Design review: an antibody Fv against a YciI family protein from Telluribacter

The starting design is an Fv that lies along a helical stretch of the target, a YciI family protein from Telluribacter, and reaches into neighbouring loops. All structures and outcomes here are computed, with each effect judged by comparing predicted complexes, and nothing has been measured.

Target sequence: MLYVIHAYDYTDEQALQRRLEVRPQHLETVRQLKADGHFVIGGALLSPDDQMIGSMMVVDFADETSLRQWLDHDPYVQGRVWEKIDVKPFREAKV

Starting design: VH: QVQLQQSGAEVKKPGESLKISCEASGYIFEYYVIGWVRQMPGKGLEWMGIIDVFNSITRYSPPFQGQVTITADRSITTAYLEWSSLKASDTAMYYCARLNTVGGTLIYDPWGQGTLVTVSS VL: DIQMTQSPDSLAVSLGERATINCESSQTLLDSLTGKIRLAWYQQKPGQPPKLLISWASTRASGVPDRFSGSGSGTSFTLTISSLQAEDVAVYYCQQNYVVQTTFGQGTRLEIK

Predicted structure:
């Protein structure tokens, strides 16, 4: 099952520093997810003035429970980068 | 071993363009941020700006905004600092440094060896 | 801009004696969500690039001798060299990384008396 994840960062003055601080570990977990066949696409969400304000990912998991368990261990959750996480089932448009 | 190797010293005239390089090795280049720091002769360290190689976003200290351009080329793991028109006041040592996570904290480590830029008529 | 002010501007200390360098920030450097203090110390020897000494106000970087220590909280921070060695002759800089627009202190020149 594909899921789309929209995650939004904290908005305090240190939010970007926390993101940059743990991003190498986050990217390594995503690299492993891709190697296991679970990652489709993802990246940083940007404000109009080119600031990172969140993340988006499309991932393939058996169910939302297994996805939520994986997210709980993400460095961005544990490092207080992501304040809010929205998860929805997703179907790709074939164009 | 993580290394930042900068291009060699430059002697230029006012009004000339210049692009100096910082070649990274020993780590995954696009995972990290590269910063540039100026040190004028006999002076302290001045943060100029950064490039976030992951998403190509740049940020500049206000005095340097519009005065220099920071870029990166992922295919050769190299960051650049560029002037379109040098001034005599640009005479300085220029360092690149990686914004690294050491002990869970974000700091500049390692630093490049520096590139001396001399601008005189 | 977060201003970083060091004192003294220069310091002469006898070999084996204690050296103390102070740094003051114009605002707190505490990240309240993580409890971390976003201050670092760098050493720059003549003709060399800066080298990281201390992160998180008090954590020594790998390979830094234990005679170097950092302390402080809020807006007031201290770098201490407990027994000065000849190789410690350098300029020392504090740096805030509380926000992306980082700033350095003006530097403190340390010399042998």
């Amino acid at each position: 099952m594909l899921y789309v994840i929209h995650a939004y960062d904290y908005t305090d003055e240190q939010a970007l520093q926390r993101r940059l601080e743990v991003r190498p570990q986050h990217l390594e977990t995503v690299r492993q997810l891709k190697a296991d066949g679970h990652f489709v696409i993802g990246g940083a969400l940007l404000s109009p003035d080119d600031q990172m304000i969140g993340s988006m990912m499309v991932v393939d998991f058996a169910d939302e429970t297994s996805l939520r368990q994986w997210l709980d261990h993400d460095p961005y959750v544990q490092g207080r980068v992501w304040e809010k996480i929205d998860v929805k089932p997703f179907r790709e448009a074939k164009v | 071993q993580v290394q930042l190797q900068q291009s060699g010293a430059e002697v230029k005239k006012p009004g000339e363009s210049l692009k100096i390089s910082c070649e990274a090795s020993g780590y995954i280049f696009e995972y990290y941020v590269i910063g540039w720091v100026r040190q004028m002769p006999g002076k302290g360290l001045e943060w100029m700006g950064i490039i976030d190689v992951f998403n190509s976003i740049t940020r500049y200290s206000p005095p340097f905004q519009g005065q220099v351009t920071i870029t990166a080329d992922r295919s050769i793991t190299t960051a650049y600092l560029e002037w379109s028109s040098l001034k005599a006041s640009d005479t300085a040592m220029y360092y690149c440094a990686r914004l690294n996570t050491v002990g869970g904290t974000l700091i500049y480590d390692p630093w490049g060896q520096g590139t001396l830029v001399t601008v005189s008529s | 801009d977060i201003q970083m002010t060091q004192s003294p501007d220069s310091l002469a200390v006898s070999l084996g004696e204690r050296a103390t360098i102070n740094c003051e920030s114009s605002q707190t450097l505490l990240d309240s969500l993580t409890g971390k203090i976003r201050l670092a110390w760098y050493q720059q020897k003549p003709g060399q690039p800066p080298k990281l000494l201390i992160s998180w106000a008090s954590t020594r970087a790998s390979g830094v001798p234990d005679r170097f220590s950092g302390s402080g909280s809020g807006t007031s921070f201290t770098l201490t060299i407990s027994s000065l060695q000849a190789e410690d002759v350098a300029v020392y800089y504090c740096q805030q990384n509380y926000v992306v627009q980082t700033t350095f202190g003006q530097g403190t020149r340390l010399e042998i008396k």

Numbering is sequential along each chain. Binder residues are marked VH or VL, and unmarked residues belong to the target.

At one end of the site, CDR-L1 and CDR-L3 cover Y10, Q14, L16, Q17, R18 and R80. In the middle, CDR-H3 lies over Q17, L20 and E21. At the other end, CDR-H1 and CDR-H2 meet R23, P24 and L27. Three salt bridges cross the interface: VL D31 to R18, VL R38 to E21, and VH D52 to R23. Each mutant is built on and compared with the parent, the best design so far.

1. VL Q27E + VL D31F + VL L33I. In the parent, VL Q27 grazes E13, and VL L33 packs against Y10, R18 and R80. VL D31 pairs with R18 and touches Q14, but sits near the like-charged D12. Predicted affinity decreases, and the parent stays. VL F31 lies against Q14, Q17 and R18 without the salt bridge, VL I33 no longer reaches Y10, and VL E27 puts a negative charge beside E13. That repulsion may contribute, though the three effects cannot be separated.

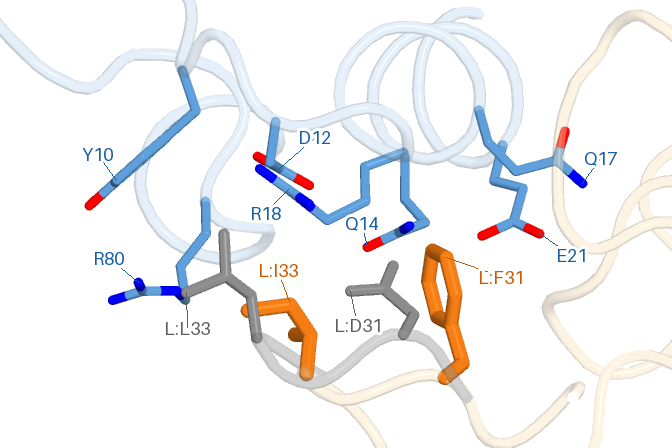
VL L33I and VL D31F near Y10, D12, Q14, R18 and R80, with old side chains gray, new ones orange and target residues blue. Here and below, any dashes link polar atoms that lie close in one sampled model; the discussion ignores those that don't recur across predictions.

2. VH R59I + VH L106N + VL V100D. VH R59 hydrogen-bonds to Q51, VH L106 covers Q17, L20 and E21, and VL V100 rests on L16 and Q17. The mutant is dropped because predicted affinity decreases. VH I59 only brushes L16, VH N106 only brushes Q17, and VL D100 keeps just L16. Putting polar groups against the greasy L16 and L20 surface is a plausible cost, alongside the lost bond to Q51.

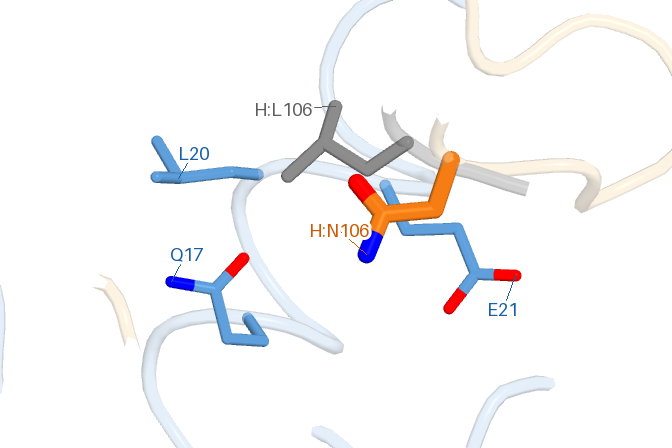
VH L106N with target Q17, L20 and E21.

3. VH I57V. This CDR-H2 isoleucine barely reaches D50. Predicted affinity is about the same, so the parent is retained. Valine, one carbon smaller, makes no steady contact, and there was probably little to lose.

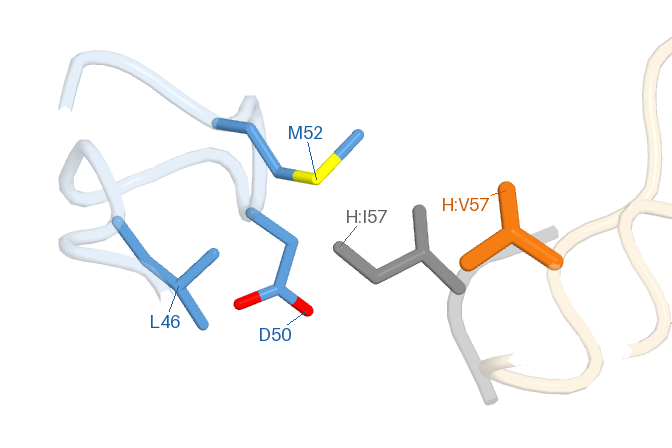
VH I57V with target L46, D50 and M52.

4. VH G104H. The CDR-H3 glycine just skims E21. There is no real change in predicted affinity, and the replacement is not kept. Histidine only grazes E21 and V22, while the VL V99 backbone gains a bond to Q17. The position seems to have room for a ring but little for it to grip.

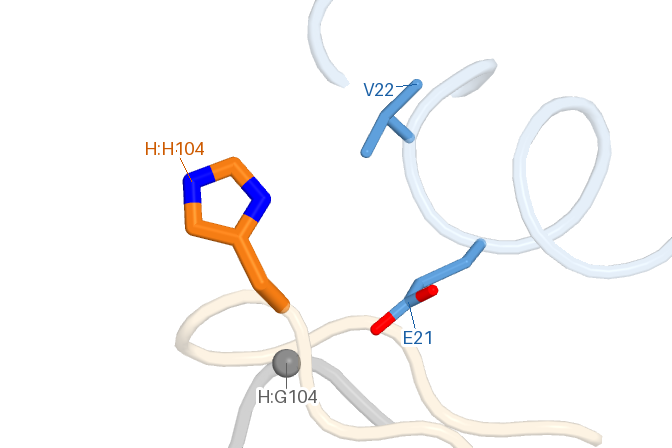
VH G104H with target E21 and V22.

5. VH Y31I. The CDR-H1 tyrosine lies across P24 and L27. Predicted affinity holds steady, leaving the parent in place. Isoleucine covers both residues and adds a backbone hydrogen bond to R23, which suggests that this nonpolar patch does not require an aromatic ring.

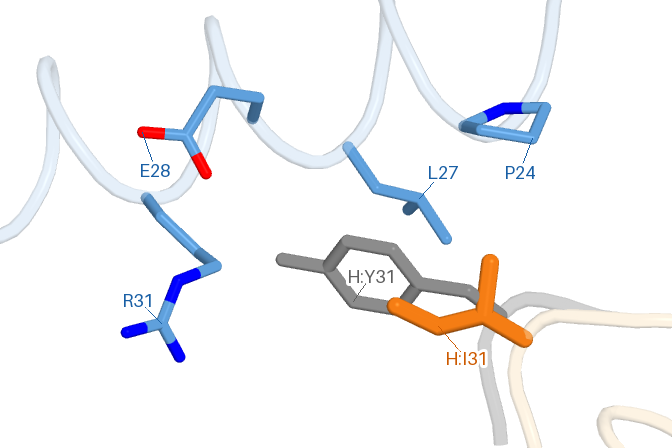
VH Y31I with target P24, L27, E28 and R31.

6. VH T101K. The CDR-H3 threonine hydrogen-bonds to the backbone of E21. With lysine, predicted affinity decreases, and the threonine stays. VH K101 makes only glancing contact with E21 and Q25, and forms no salt bridge despite the nearby acid. It probably gives up a close contact and gains nothing in return, while bringing a charge that prefers water.

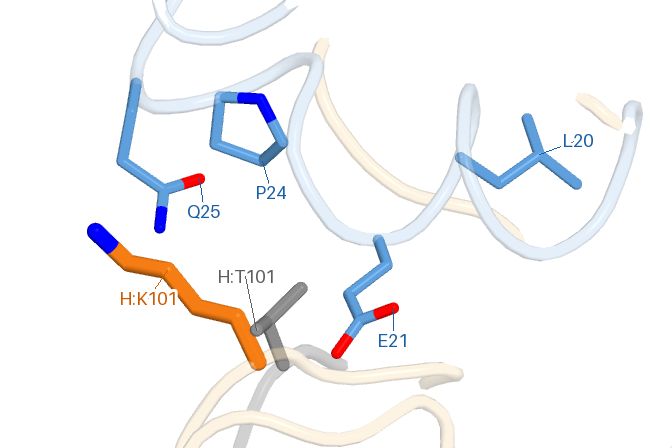
VH T101K with target L20, E21, P24 and Q25.

7. VH Y31N + VH Y32F + VH D52Y. Both tyrosines rest on P24, VH Y31 also covers L27, and VH D52 pairs with R23. Predicted affinity decreases sharply, and the mutant is discarded. The complex has no reliable modelled arrangement, so new contacts cannot be read. Removing the partner of R23 while making VH position 31 small and polar may undo this end of the interface, but no single replacement can be blamed.

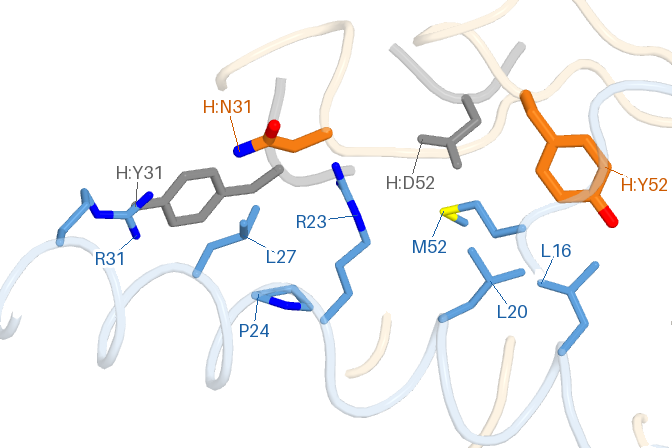
VH Y31N and VH D52Y near target R23, P24, L27, R31 and M52.

8. VH Y32I + VH R59W + VL R38Q. The original residues supply packing on P24, a hydrogen bond to Q51 and a salt bridge to E21, respectively. Predicted affinity decreases, so the parent stands. VH W59 finds L16, L20 and M52, but VH I32 loses steady contact and VL Q38 hardly reaches E21. The Fv also shifts, pulling VH F54 off L27 and VL L33 off R80. The new hydrophobic contacts apparently fail to repay these losses.

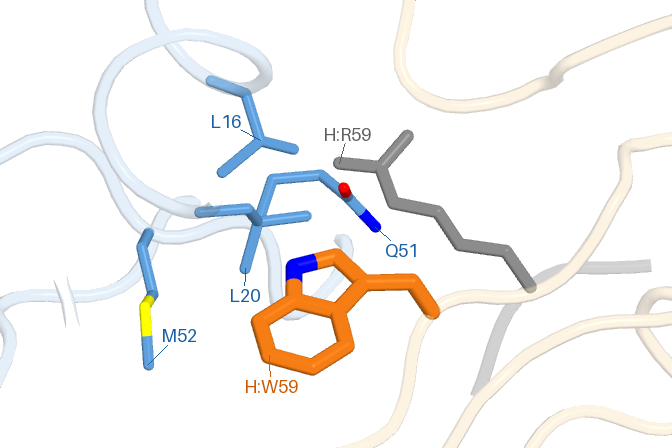
VH R59W with target L16, L20, Q51 and M52.

9. VH Y31L + VL D31S + VL T34S. VH Y31 covers P24 and L27, VL D31 bridges to R18 near D12, and VL T34 leans on R18. Predicted affinity is essentially unchanged, and none is carried forward. All three new residues make little or no contact, while VH I57 gains M52 and the VH T58 backbone bonds to Q51. Those gains, with relief of the repulsion from D12, may offset the losses. The R18 salt bridge appears dispensable in this combination.

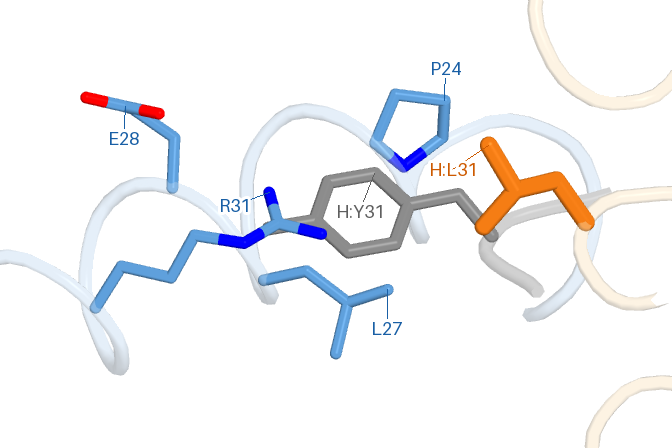
VH Y31L with target P24, L27, E28 and R31.

10. VH T101Y. The replacement removes the threonine that bonds to the E21 backbone. The parent remains, as predicted affinity barely moves. Tyrosine spreads over E21, V22 and Q25 and makes a backbone hydrogen bond to Q25, although VL N97 loses its bond to Q17. Unlike lysine, it seems to replace the threonine's contact with something of similar value.

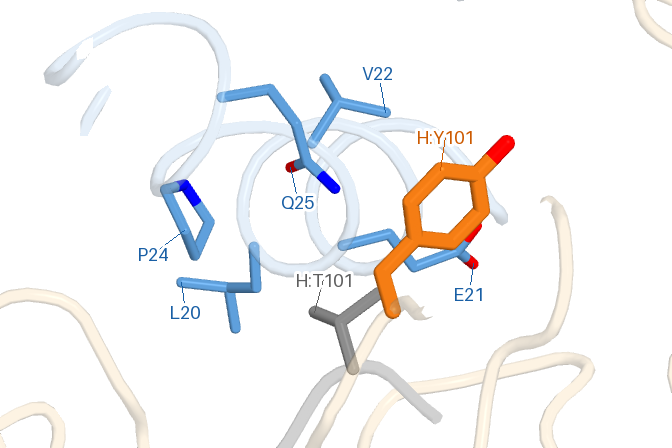
VH T101Y with target L20, E21, V22, P24 and Q25.

11. VH L106F. The leucine sits centrally over Q17, L20 and E21. Predicted affinity stays level, and the mutant is set aside. Phenylalanine covers the same three residues and adds a backbone bond to E21, while VL T34 leaves R18. In this parent the two hydrophobic side chains appear to do the same job.

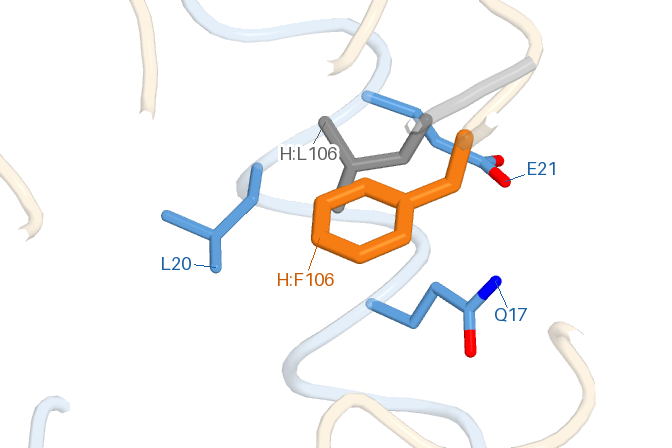
VH L106F with target Q17, L20 and E21.

12. VH F54Y. The CDR-H2 ring lies against R23 and L27. No appreciable change in predicted affinity follows, and phenylalanine is retained. Tyrosine makes the same contacts, and its hydroxyl appears to find no partner.

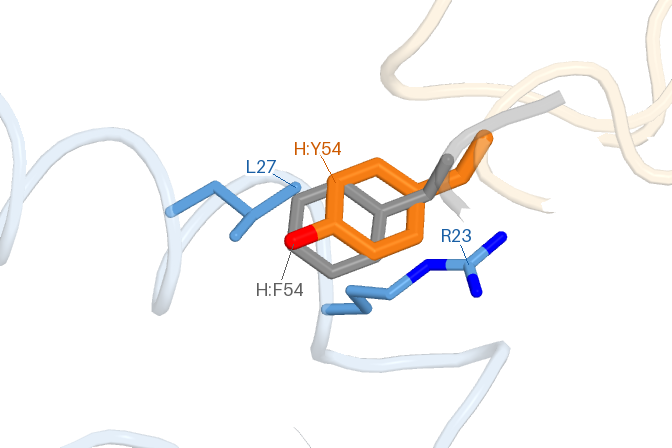
VH F54Y with target R23 and L27.

13. VL V99A. This CDR-L3 valine lightly touches E13, Q14 and Q17. Predicted affinity is much as before, so the parent is unchanged. Alanine makes a backbone hydrogen bond to Q17, and VL Y98 gains contact with E13. The valine side chain probably contributes little here.

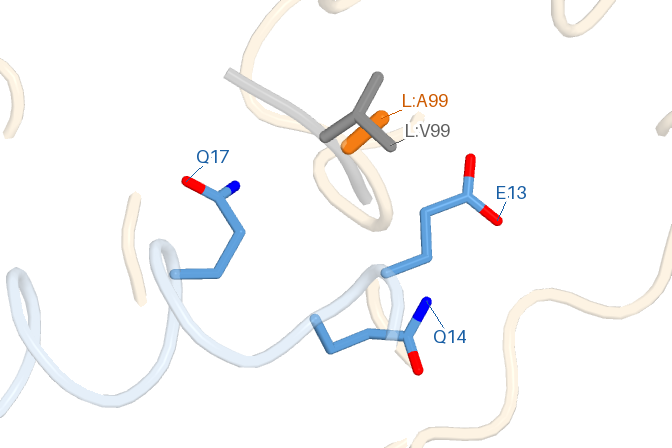
VL V99A with target E13, Q14 and Q17.

14. VH N55M + VH I107G + VL N97Y. VH N55 grazes R23 and M52, VH I107 has no steady target contact, and VL N97 makes a backbone bond to Q17. Predicted affinity increases greatly, and this mutant becomes the parent. VH M55 packs against A44, on a target strand, and M52. VH G107 makes no steady contact, and VL Y97 only skims Q17 and E21. Elsewhere, VH Y31 gains E28, VH T101 gains a backbone bond to Q25 and VL V100 gains L20, while VH L106 leaves Q17. A flexible nonpolar side chain reaching a hydrophobic patch is an attractive explanation, but the other two replacements may reseat the loops, and none is tested alone.

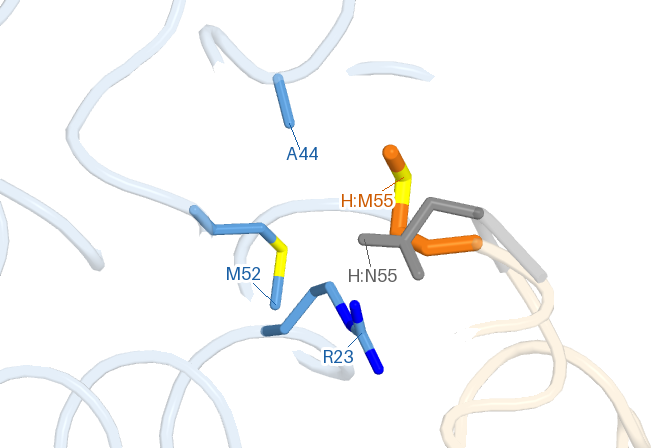
VH N55M with target R23, A44 and M52.

15. VH T101I. In the new parent, the threonine packs against E21, bonds to its backbone, and makes a backbone bond to Q25. Predicted affinity shows no clear change, and threonine stays. Isoleucine keeps only the Q25 bond, while VH M55 gains L46 and VL Y98 loses its hydrogen bond to Q14. As with tyrosine, the threonine hydroxyl appears replaceable when the link to Q25 is present.

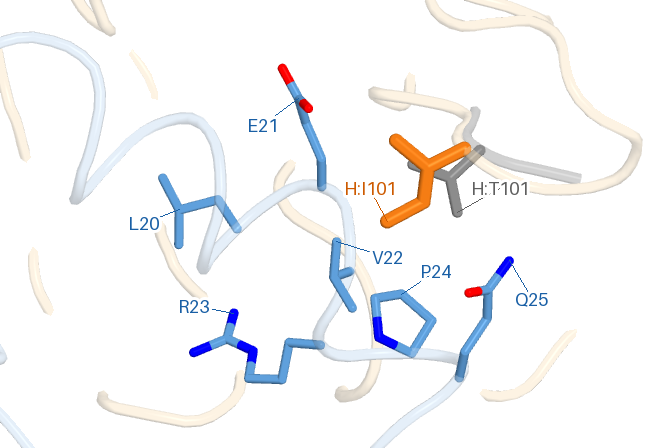
VH T101I with target L20, E21, V22, R23, P24 and Q25.

16. VH L106I. The leucine now packs only against E21. Predicted affinity is comparable, and the replacement is not adopted. Isoleucine makes the same contact, as might be expected of a side chain of equal size and similar character.

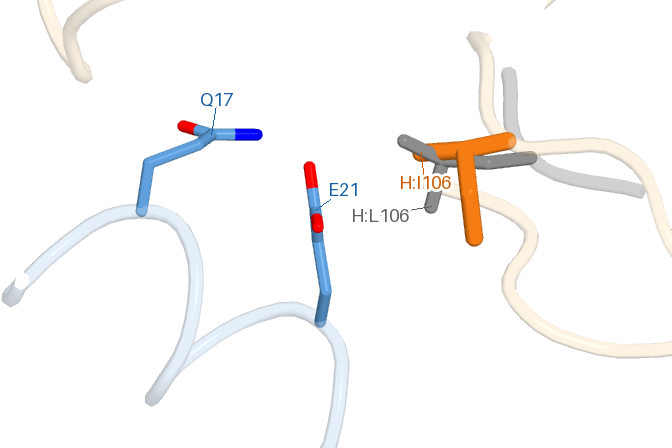
VH L106I with target Q17 and E21.

17. VH L106F. The replacement from mutant 11 is made in the current parent, where the leucine's packing partner is E21. This time predicted affinity increases, and the mutant becomes the parent. The ring still packs only against E21, so its own contacts do not explain the gain. VH D52 and VH I57 now meet M52, and the VH T58 backbone bonds to Q51, although VH V33 leaves L20, VL L33 leaves R18 and VH T101 loses its bond to the E21 backbone. The larger side chain may settle CDR-H2 against the target's Q51 and M52 loop, in a way that depends on the replacements of mutant 14.

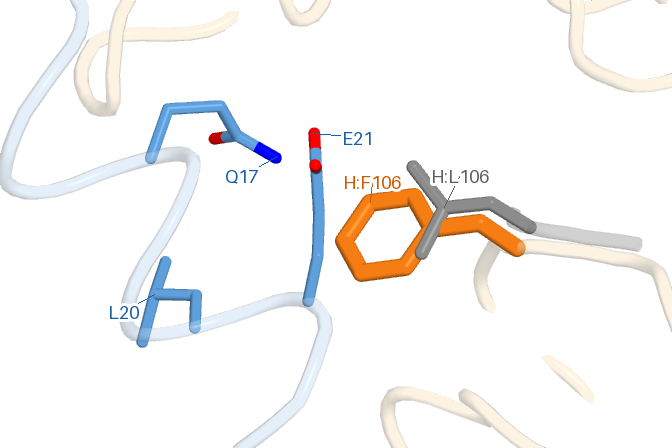
VH L106F with target Q17, L20 and E21.

18. VH D52E. The aspartate forms a salt bridge with R23 and packs against R23 and M52. Predicted affinity increases, and the replacement is kept. Glutamate has the same partners, so the contacts alone do not account for the difference. Its extra methylene may let the charges meet with better geometry.

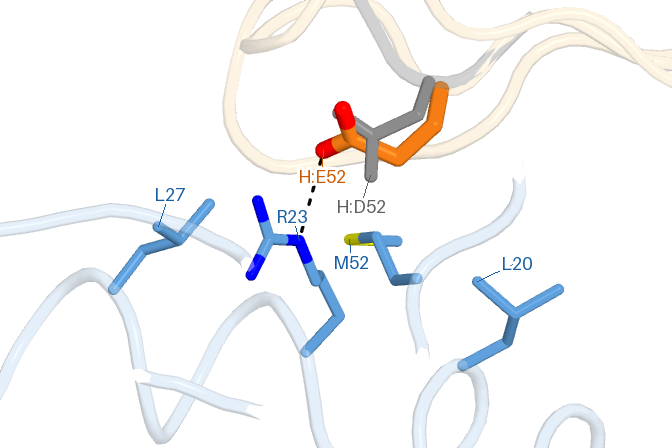
VH D52E with target L20, R23, L27 and M52.

The best design is mutant 18, which carries VH D52E + VH N55M + VH L106F + VH I107G + VL N97Y. Its predicted affinity is far higher than that of the starting design, and its interface is modelled with confidence.

Final design: VH: QVQLQQSGAEVKKPGESLKISCEASGYIFEYYVIGWVRQMPGKGLEWMGIIEVFMSITRYSPPFQGQVTITADRSITTAYLEWSSLKASDTAMYYCARLNTVGGTFGYDPWGQGTLVTVSS VL: DIQMTQSPDSLAVSLGERATINCESSQTLLDSLTGKIRLAWYQQKPGQPPKLLISWASTRASGVPDRFSGSGSGTSFTLTISSLQAEDVAVYYCQQYYVVQTTFGQGTRLEIK

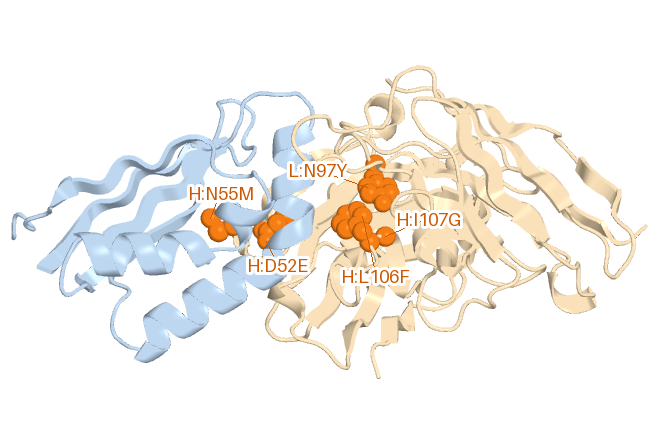
The whole final complex, with the target pale blue, the binder pale orange and side chains that differ from the start as orange spheres.

The predictions favor a binder that follows the helical surface from Q14 to R31 and also brings CDR-H2 onto A44, Q51 and M52. They favor an acid at VH 52 facing R23, with glutamate ahead of aspartate. Around it belong hydrophobic side chains: an aromatic at VH 54 on L27, methionine at VH 55 on A44, isoleucine at VH 57 on M52, and tyrosines at VH 31 and VH 32 over P24, with isoleucine also tolerated at VH 31. The methionine's support comes only together with VH G107 and VL Y97.

At the centre, the favored design surrounds E21 with VL R38 as a charge partner and VH F106 and VL W56 as aromatic cover, though the phenylalanine helps only in the later parent. VH 101 accepts threonine, tyrosine or isoleucine, all uncharged and able to make a backbone bond to Q25. On the VL side, V100 covers L16, Q17 and L20, Y98 bonds to Q14, and L33 rests on Y10 and R80.

The clearest thing to avoid is lysine at VH 101. On the weaker evidence of combined replacements, the predictions also disfavor removing the charge partners of R23 or E21, placing polar residues at VH 106 and VL 100, and adding an acid beside E13.